Designing a minibinder for a yippee-like protein

How can a small helical protein cover exposed hydrophobic side chains while also satisfying the charges and backbone groups beside them? That is the problem posed by this site on Protein yippee-like, from flowering plants (Mesangiospermae). Burying greasy surface is generally favorable, but polar groups stripped of water need new partners.

The target sequence is: MAEGAVGPRLYCCFKCRNLVSCHDDIVSKTFRANNGRAILFSHAMNIILGPKEDRQLITGVHTIADVYCSDCGELLGWKYWKAYEESQKYKEGKIVLENFKIVKENW

The starting minibinder, 73 residues long, is: GLREAVRRFREFVRRSGYTPEEAAIFERRLERVIAELRAEGVDLSGPNPELDQALEAAYAEAVEEVRRRRAAQ

A model of the two together, with the target as the first chain:
Amino acid sequence: MAEGAVGPRLYCCFKCRNLVSCHDDIVSKTFRANNGRAILFSHAMNIILGPKEDRQLITGVHTIADVYCSDCGELLGWKYWKAYEESQKYKEGKIVLENFKIVKENW
Amino acid sequence: GLREAVRRFREFVRRSGYTPEEAAIFERRLERVIAELRAEGVDLSGPNPELDQALEAAYAEAVEEVRRRRAAQ
């Protein structure tokens, strides 16, 4: 009853409105990307992952994959598969979605 | 903390083979982002995921600016 009455606060693909995450899965709203702000989420749904690639960042080596909307194919952000520096391991398994690539629903 | 994060940023710039003029672009963006974080009240005295990630982004922006300047020459 309660879990269906109000519904969770959602984030959707900006282009096709496919559901990709929710407010309760936010880990950090203060992430930055090259094109503006971004949100680190603990979970995302209805996405397709690109190939895993190792990238040398100033914070150490990371294994990263691009994240695409499963419905329209729009590039939405990236997933951290692995972070090799201890200080960066909080990112492992988490998904970054760029703010301008998502819209709020049911807020 | 801040000292270590700045050291890593500058090391990446140095290892990448930029000209002194190009490296100055990185240095200005580094200084700007630190000033922004301080203005936002972010505590920079210890380990800080916000600082680390902000420097990652500032580096990427500087790379793009250098690329644009090279294309304009």

All structures here are computer models, and all effects on binding are predicted from them rather than measured. Each variant is made from and compared with the baseline, the best design so far. Residues belong to the binder unless marked as the target's.

In helix 3, E56 rests against target L57 and T59, hydrogen-bonds to the latter and forms a salt bridge with target K91. What does shortening it with E56D do? The modelled interaction gets much stronger, and this variant becomes the baseline. Aspartate keeps those contacts and adds hydrogen bonds to the backbone of target I58 and T59, probably because the shorter chain positions its carboxylate better. Elsewhere, Y59 gains some packing while P49 and Q53 lose some.

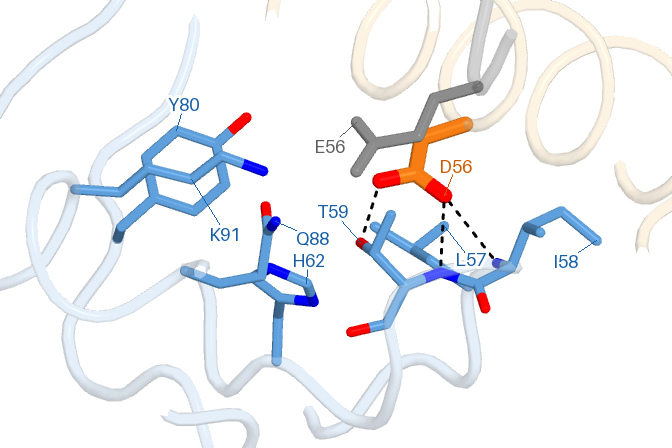
E56D beside target L57, I58, T59 and K91, with the old side chain gray, the new one orange and target residues blue. Only one of the repeated predictions is pictured each time, with dashes for its possible hydrogen bonds; the text goes by what most predictions agree on, which may be fewer bonds.

Nearby, A54 only grazes target R32. Would the longer reach of A54R help? The variant is far inferior by the score. The arginine does lie against target R32, but their positive charges likely repel.

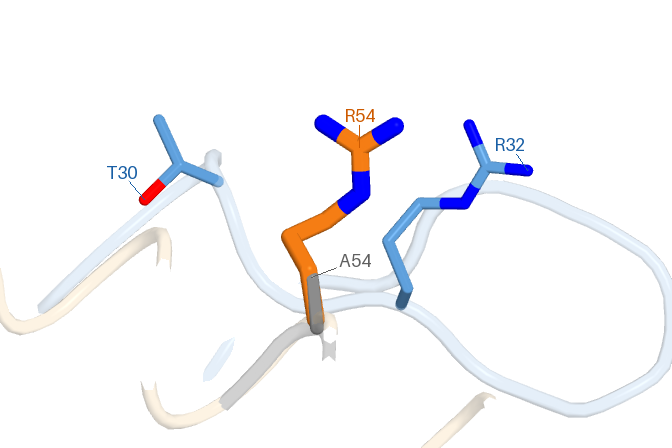
A54R with target T30 and R32.

D56 now bonds to the target loop at I58 and T59 and pairs with target K91. Can a neutral amide, D56Q, serve instead? The modelled interaction gets much weaker, and no reliable binding arrangement emerges. Added length and lost charge may both disturb the fit to the loop.

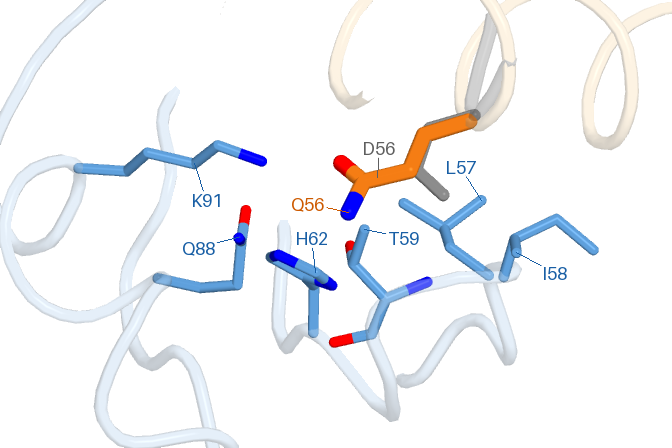
D56Q laid onto the earlier pose, near target I58, T59 and K91.

In helix 2, E36 forms a salt bridge with target R32. What if E36Y offers that arginine an aromatic ring? The result is far inferior by the score. The binder's placement becomes uncertain, suggesting that the charge pair helps to locate it.

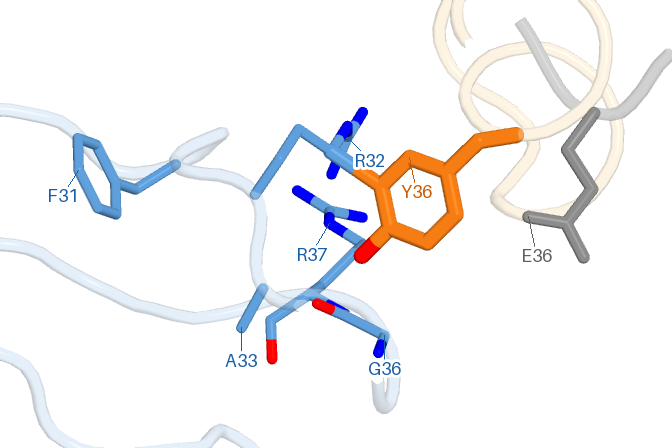
E36Y near target R32 and R37.

Q53, in helix 3, lies against target F31 and hydrogen-bonds to the backbone of target R32. How does the hydrophobic mutation Q53I fare? The modelled interaction weakens greatly. The binder shifts, bringing I53 against target L40, Y80 and K91. Although E36 finds target R37, both E36 and E40 lose their bridges to target R32, and D56 loses its bond to target I58. The glutamine's hydrogen bond, which an isoleucine side chain cannot make, appears to hold the binder in register.

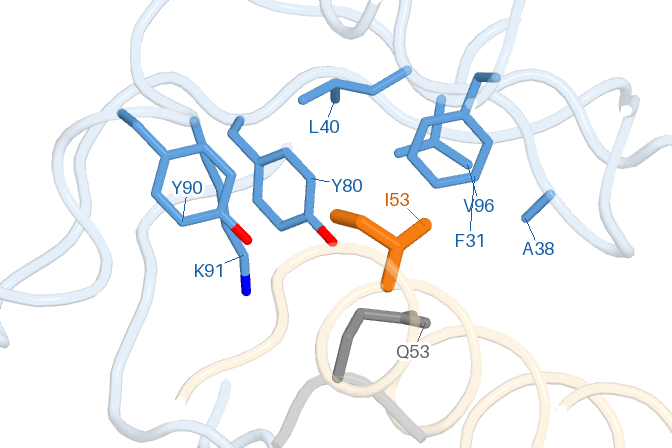
Q53I among target F31, L40, Y80 and K91.

Farther along helix 3, Y59 covers target L57 and I58. What happens with Y59R? This variant is far inferior by the score and has no dependable pose. A charged group is presumably a poor replacement for a ring on that hydrophobic patch.

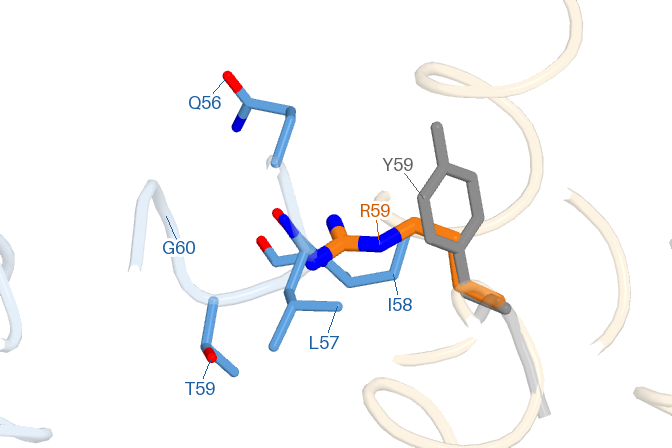
Y59R superimposed on the earlier pose, beside target L57 and I58.

Its neighbor A60 just brushes target L57. Does removing the methyl group with A60G matter? The modelled interaction gets much weaker. Glycine makes no lasting target contact, and its flexibility may also destabilize the helix.

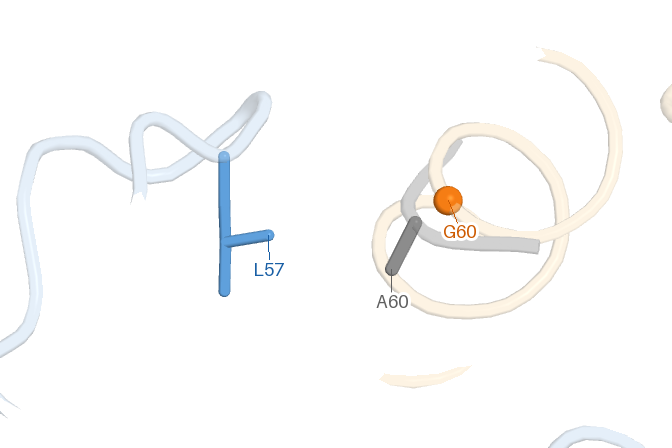
A60G with target L57.

L37, in helix 2, makes only glancing contact with target R32. What does the larger surface of L37W bring? The variant is far inferior by the score. Tryptophan does settle against the target arginine, so the contacts leave this loss unexplained.

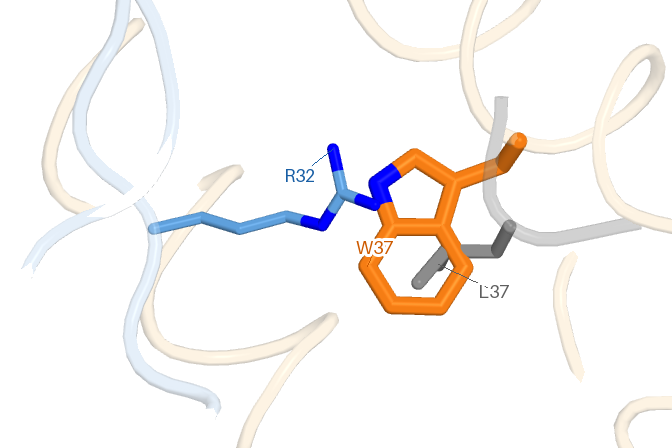
L37W with target R32.

In helix 1, F9 leans on target I58. Will a smaller hydrophobic residue, F9V, do the job? The modelled interaction gets weaker. Valine still touches target I58, but probably covers it less fully.

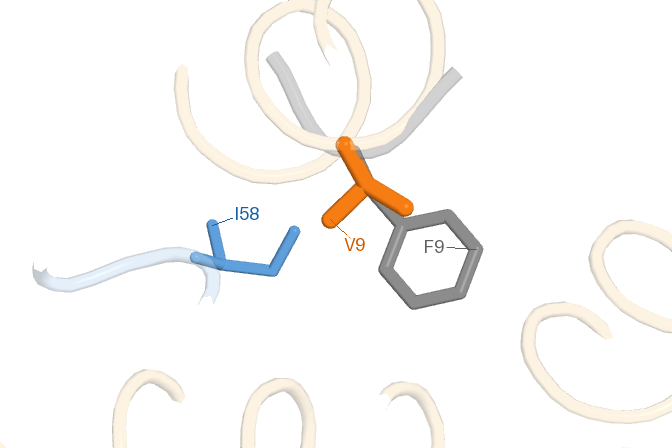
F9V beside target I58.

One turn earlier, A5 has no consistent contact with the target. What follows from A5L? The variant is superior by the score and becomes the baseline. Leucine only skims target I58 and T59, but R8 gains a hydrogen bond to the backbone of target I58 and a salt bridge with target E85, and P49 returns to target Y90. Meanwhile D56 loses its bridge to target K91, and Y59 leaves target L57. The benefit may be largely indirect, through better seating of helix 1.

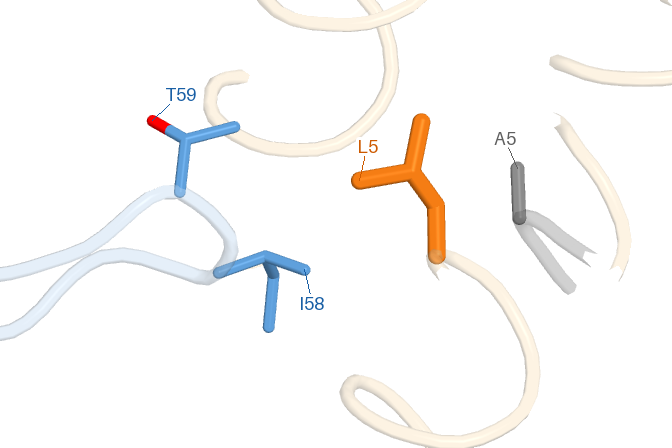
A5L near target I58 and T59.

E61, in helix 3, touches target N34 and hydrogen-bonds to its backbone. What does removing the charge with E61Q do? The modelled interaction gets stronger, and the mutation joins the baseline. Glutamine stays against target N34 but bonds to the backbone of target A33, while F12 gains contact with target L57. An amide can both donate and accept hydrogen bonds, which may suit this stretch of backbone.

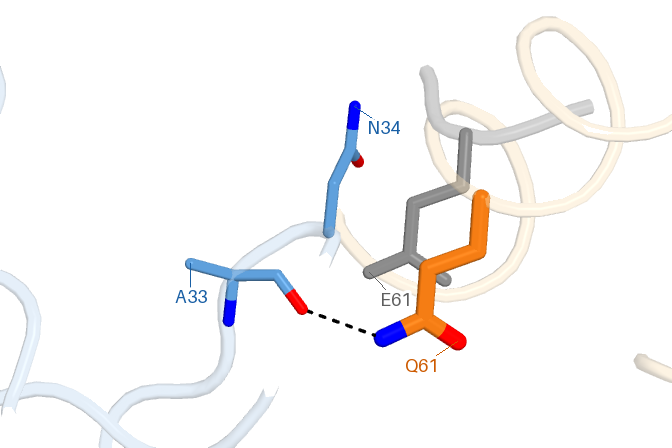
E61Q with target A33 and N34.

R8, in helix 1, lies along target I58, bonds to its backbone and pairs with target E85. How does R8Y compare? It is inferior by the score. Tyrosine keeps the packing but neither polar contact, and F12 leaves target L57. These losses seem to outweigh new contacts from V33 to target R32 and from D56 to target K91.

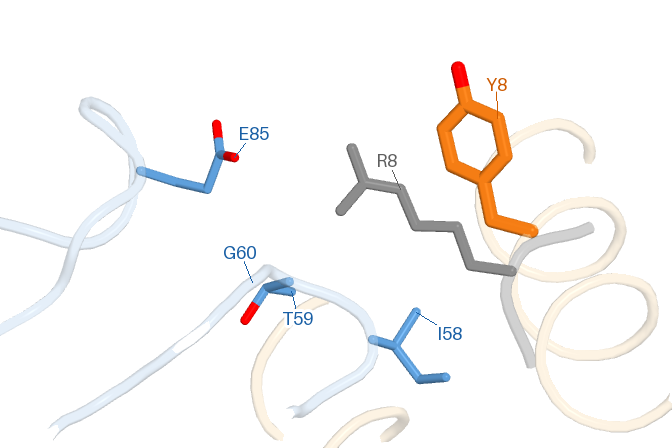
R8Y near target I58 and E85.

L5 touches target I58 and T59 only lightly. Could a small polar residue, L5S, take its place? The modelled interaction becomes much weaker. Serine makes no persistent contact, and although V33 reaches target R32, R8 and P49 lose packing and D52 loses a hydrogen bond to target Q88. Since leucine also outperforms alanine, hydrophobic bulk here may support contacts elsewhere.

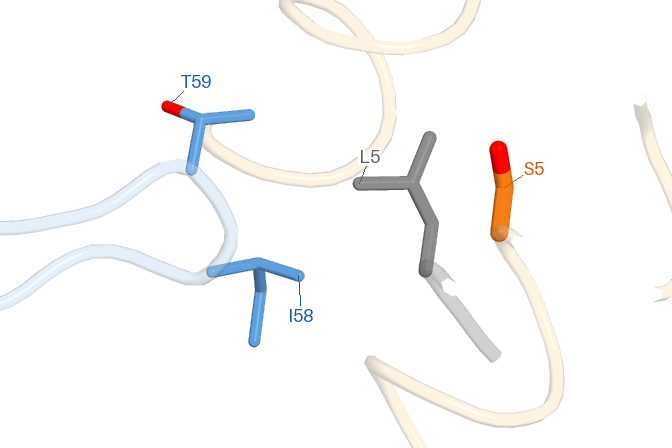
L5S beside target I58 and T59.

In the current baseline, A60 grazes target N34. What comes of enlarging it with A60I? The variant is inferior by the score, even though isoleucine packs against target L57. Both glycine and isoleucine favor helices less than alanine does, which could account for both results at this position.

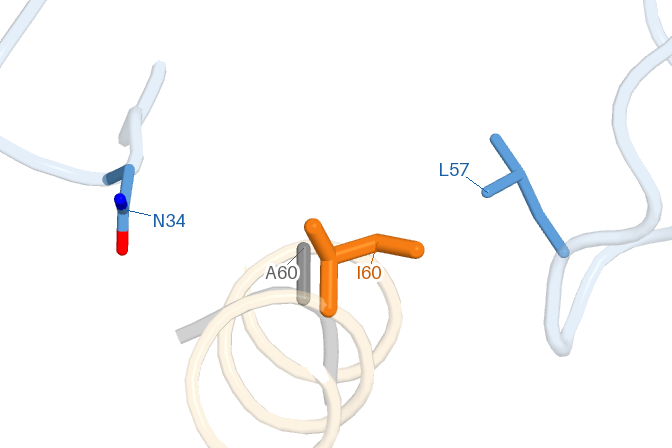
A60I with target N34 and L57.

Near the start of helix 3, P49 sits against target Y90. What if P49Y supplies an aromatic partner? The modelled interaction weakens sharply. Tyrosine still meets target Y90, and V33 and D56 even gain contacts, so the interface offers no clear explanation. Proline may help shape the beginning of the helix.

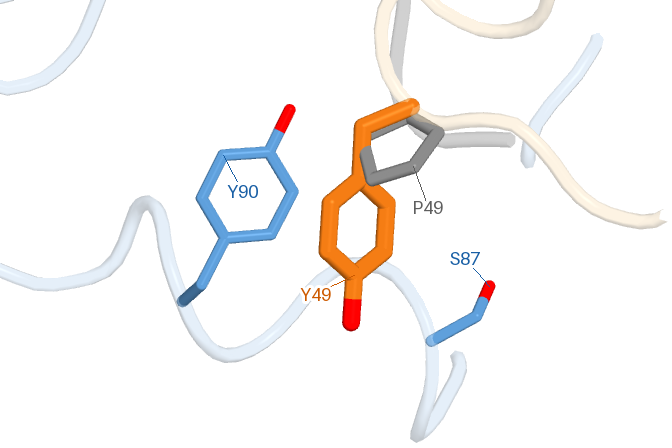
P49Y near target S87 and Y90.

D56 still touches target L57 and hydrogen-bonds to target I58 and T59, but lacks its salt bridge. How does the reversion D56E fare in this setting? It is far inferior by the score. Glutamate recovers the bridge to target K91 and keeps a bond to target T59, yet loses the backbone hydrogen bonds and the packing on target L57. Fitting the loop apparently matters more than pairing the charge.

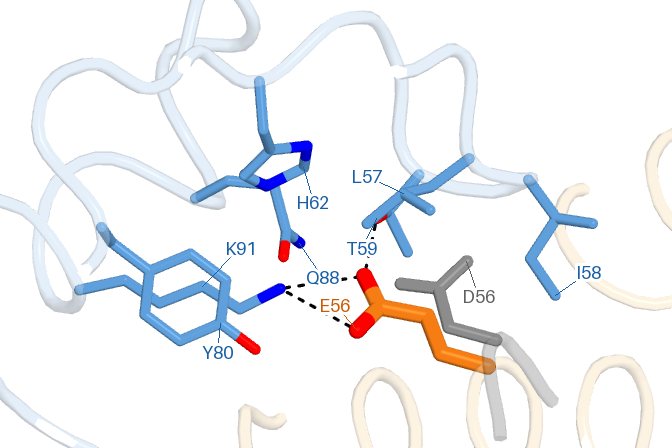
D56E among target L57, I58, T59 and K91.

The same aspartate, besides bonding to the loop, packs against target L57 and T59. Could the similarly shaped but nonpolar D56L work? The modelled interaction gets much weaker, with no trustworthy pose. Leucine's side chain cannot hydrogen-bond, so it presumably leaves the loop's backbone unsatisfied.

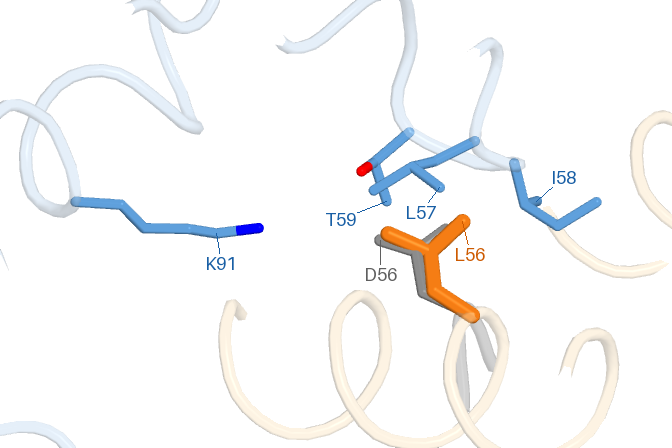
D56L placed on the earlier pose, beside target L57, I58 and T59.

Back in helix 2, E36 remains paired with target R32. What does the broad ring of E36W achieve? The variant is far inferior by the score. Tryptophan lies against target R32 and G36, but the salt bridge is gone and A57 loses contact with that arginine. As with tyrosine, a ring seems unable to replace the negative charge.

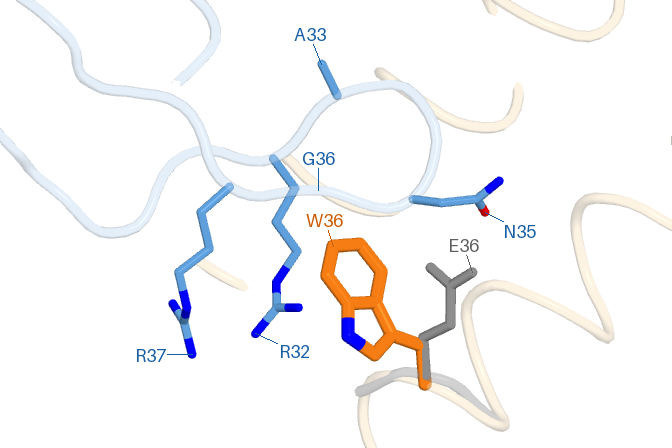
E36W near target R32 and G36, with the old binder laid onto the new pose.

The best design is therefore A5L+E56D+E61Q. It is far superior to the starting design by the score, and its interface is predicted with confidence.

Its sequence is: GLRELVRRFREFVRRSGYTPEEAAIFERRLERVIAELRAEGVDLSGPNPELDQALDAAYAQAVEEVRRRRAAQ

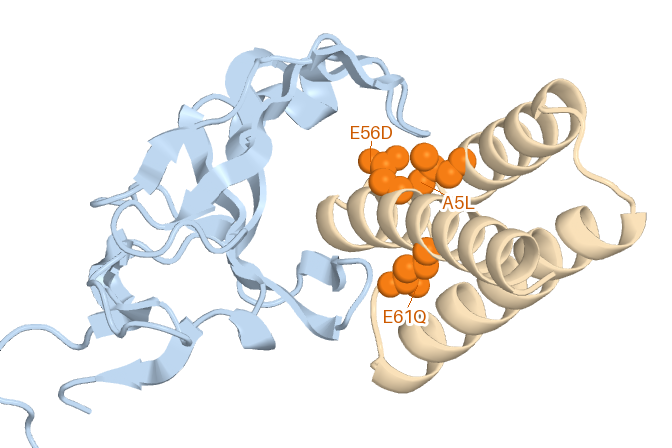
The whole final complex, with the target pale blue, the binder pale orange and side chains that differ from the start as orange spheres.

What, then, does this target want from a binder? The predictions favor polar side chains that meet its backbone: a short aspartate at 56 for target I58 and T59, glutamines at 53 and 61 for target R32 and A33, and an arginine at 8 that bonds to target I58 while pairing with target E85. They also favor hydrophobic cover for the target's L57 and I58 patch from F9, F12 and Y59, with L5 at the edge, and acidic residues at 36 and 40 facing target R32.

The models argue for keeping proline at 49 and alanine at 60. They disfavor positive charge at 54 or 59, large rings at 36 or 37, smaller side chains at 5 or 9, and trading a hydrogen bond to the target's backbone for hydrophobic contact or a salt bridge.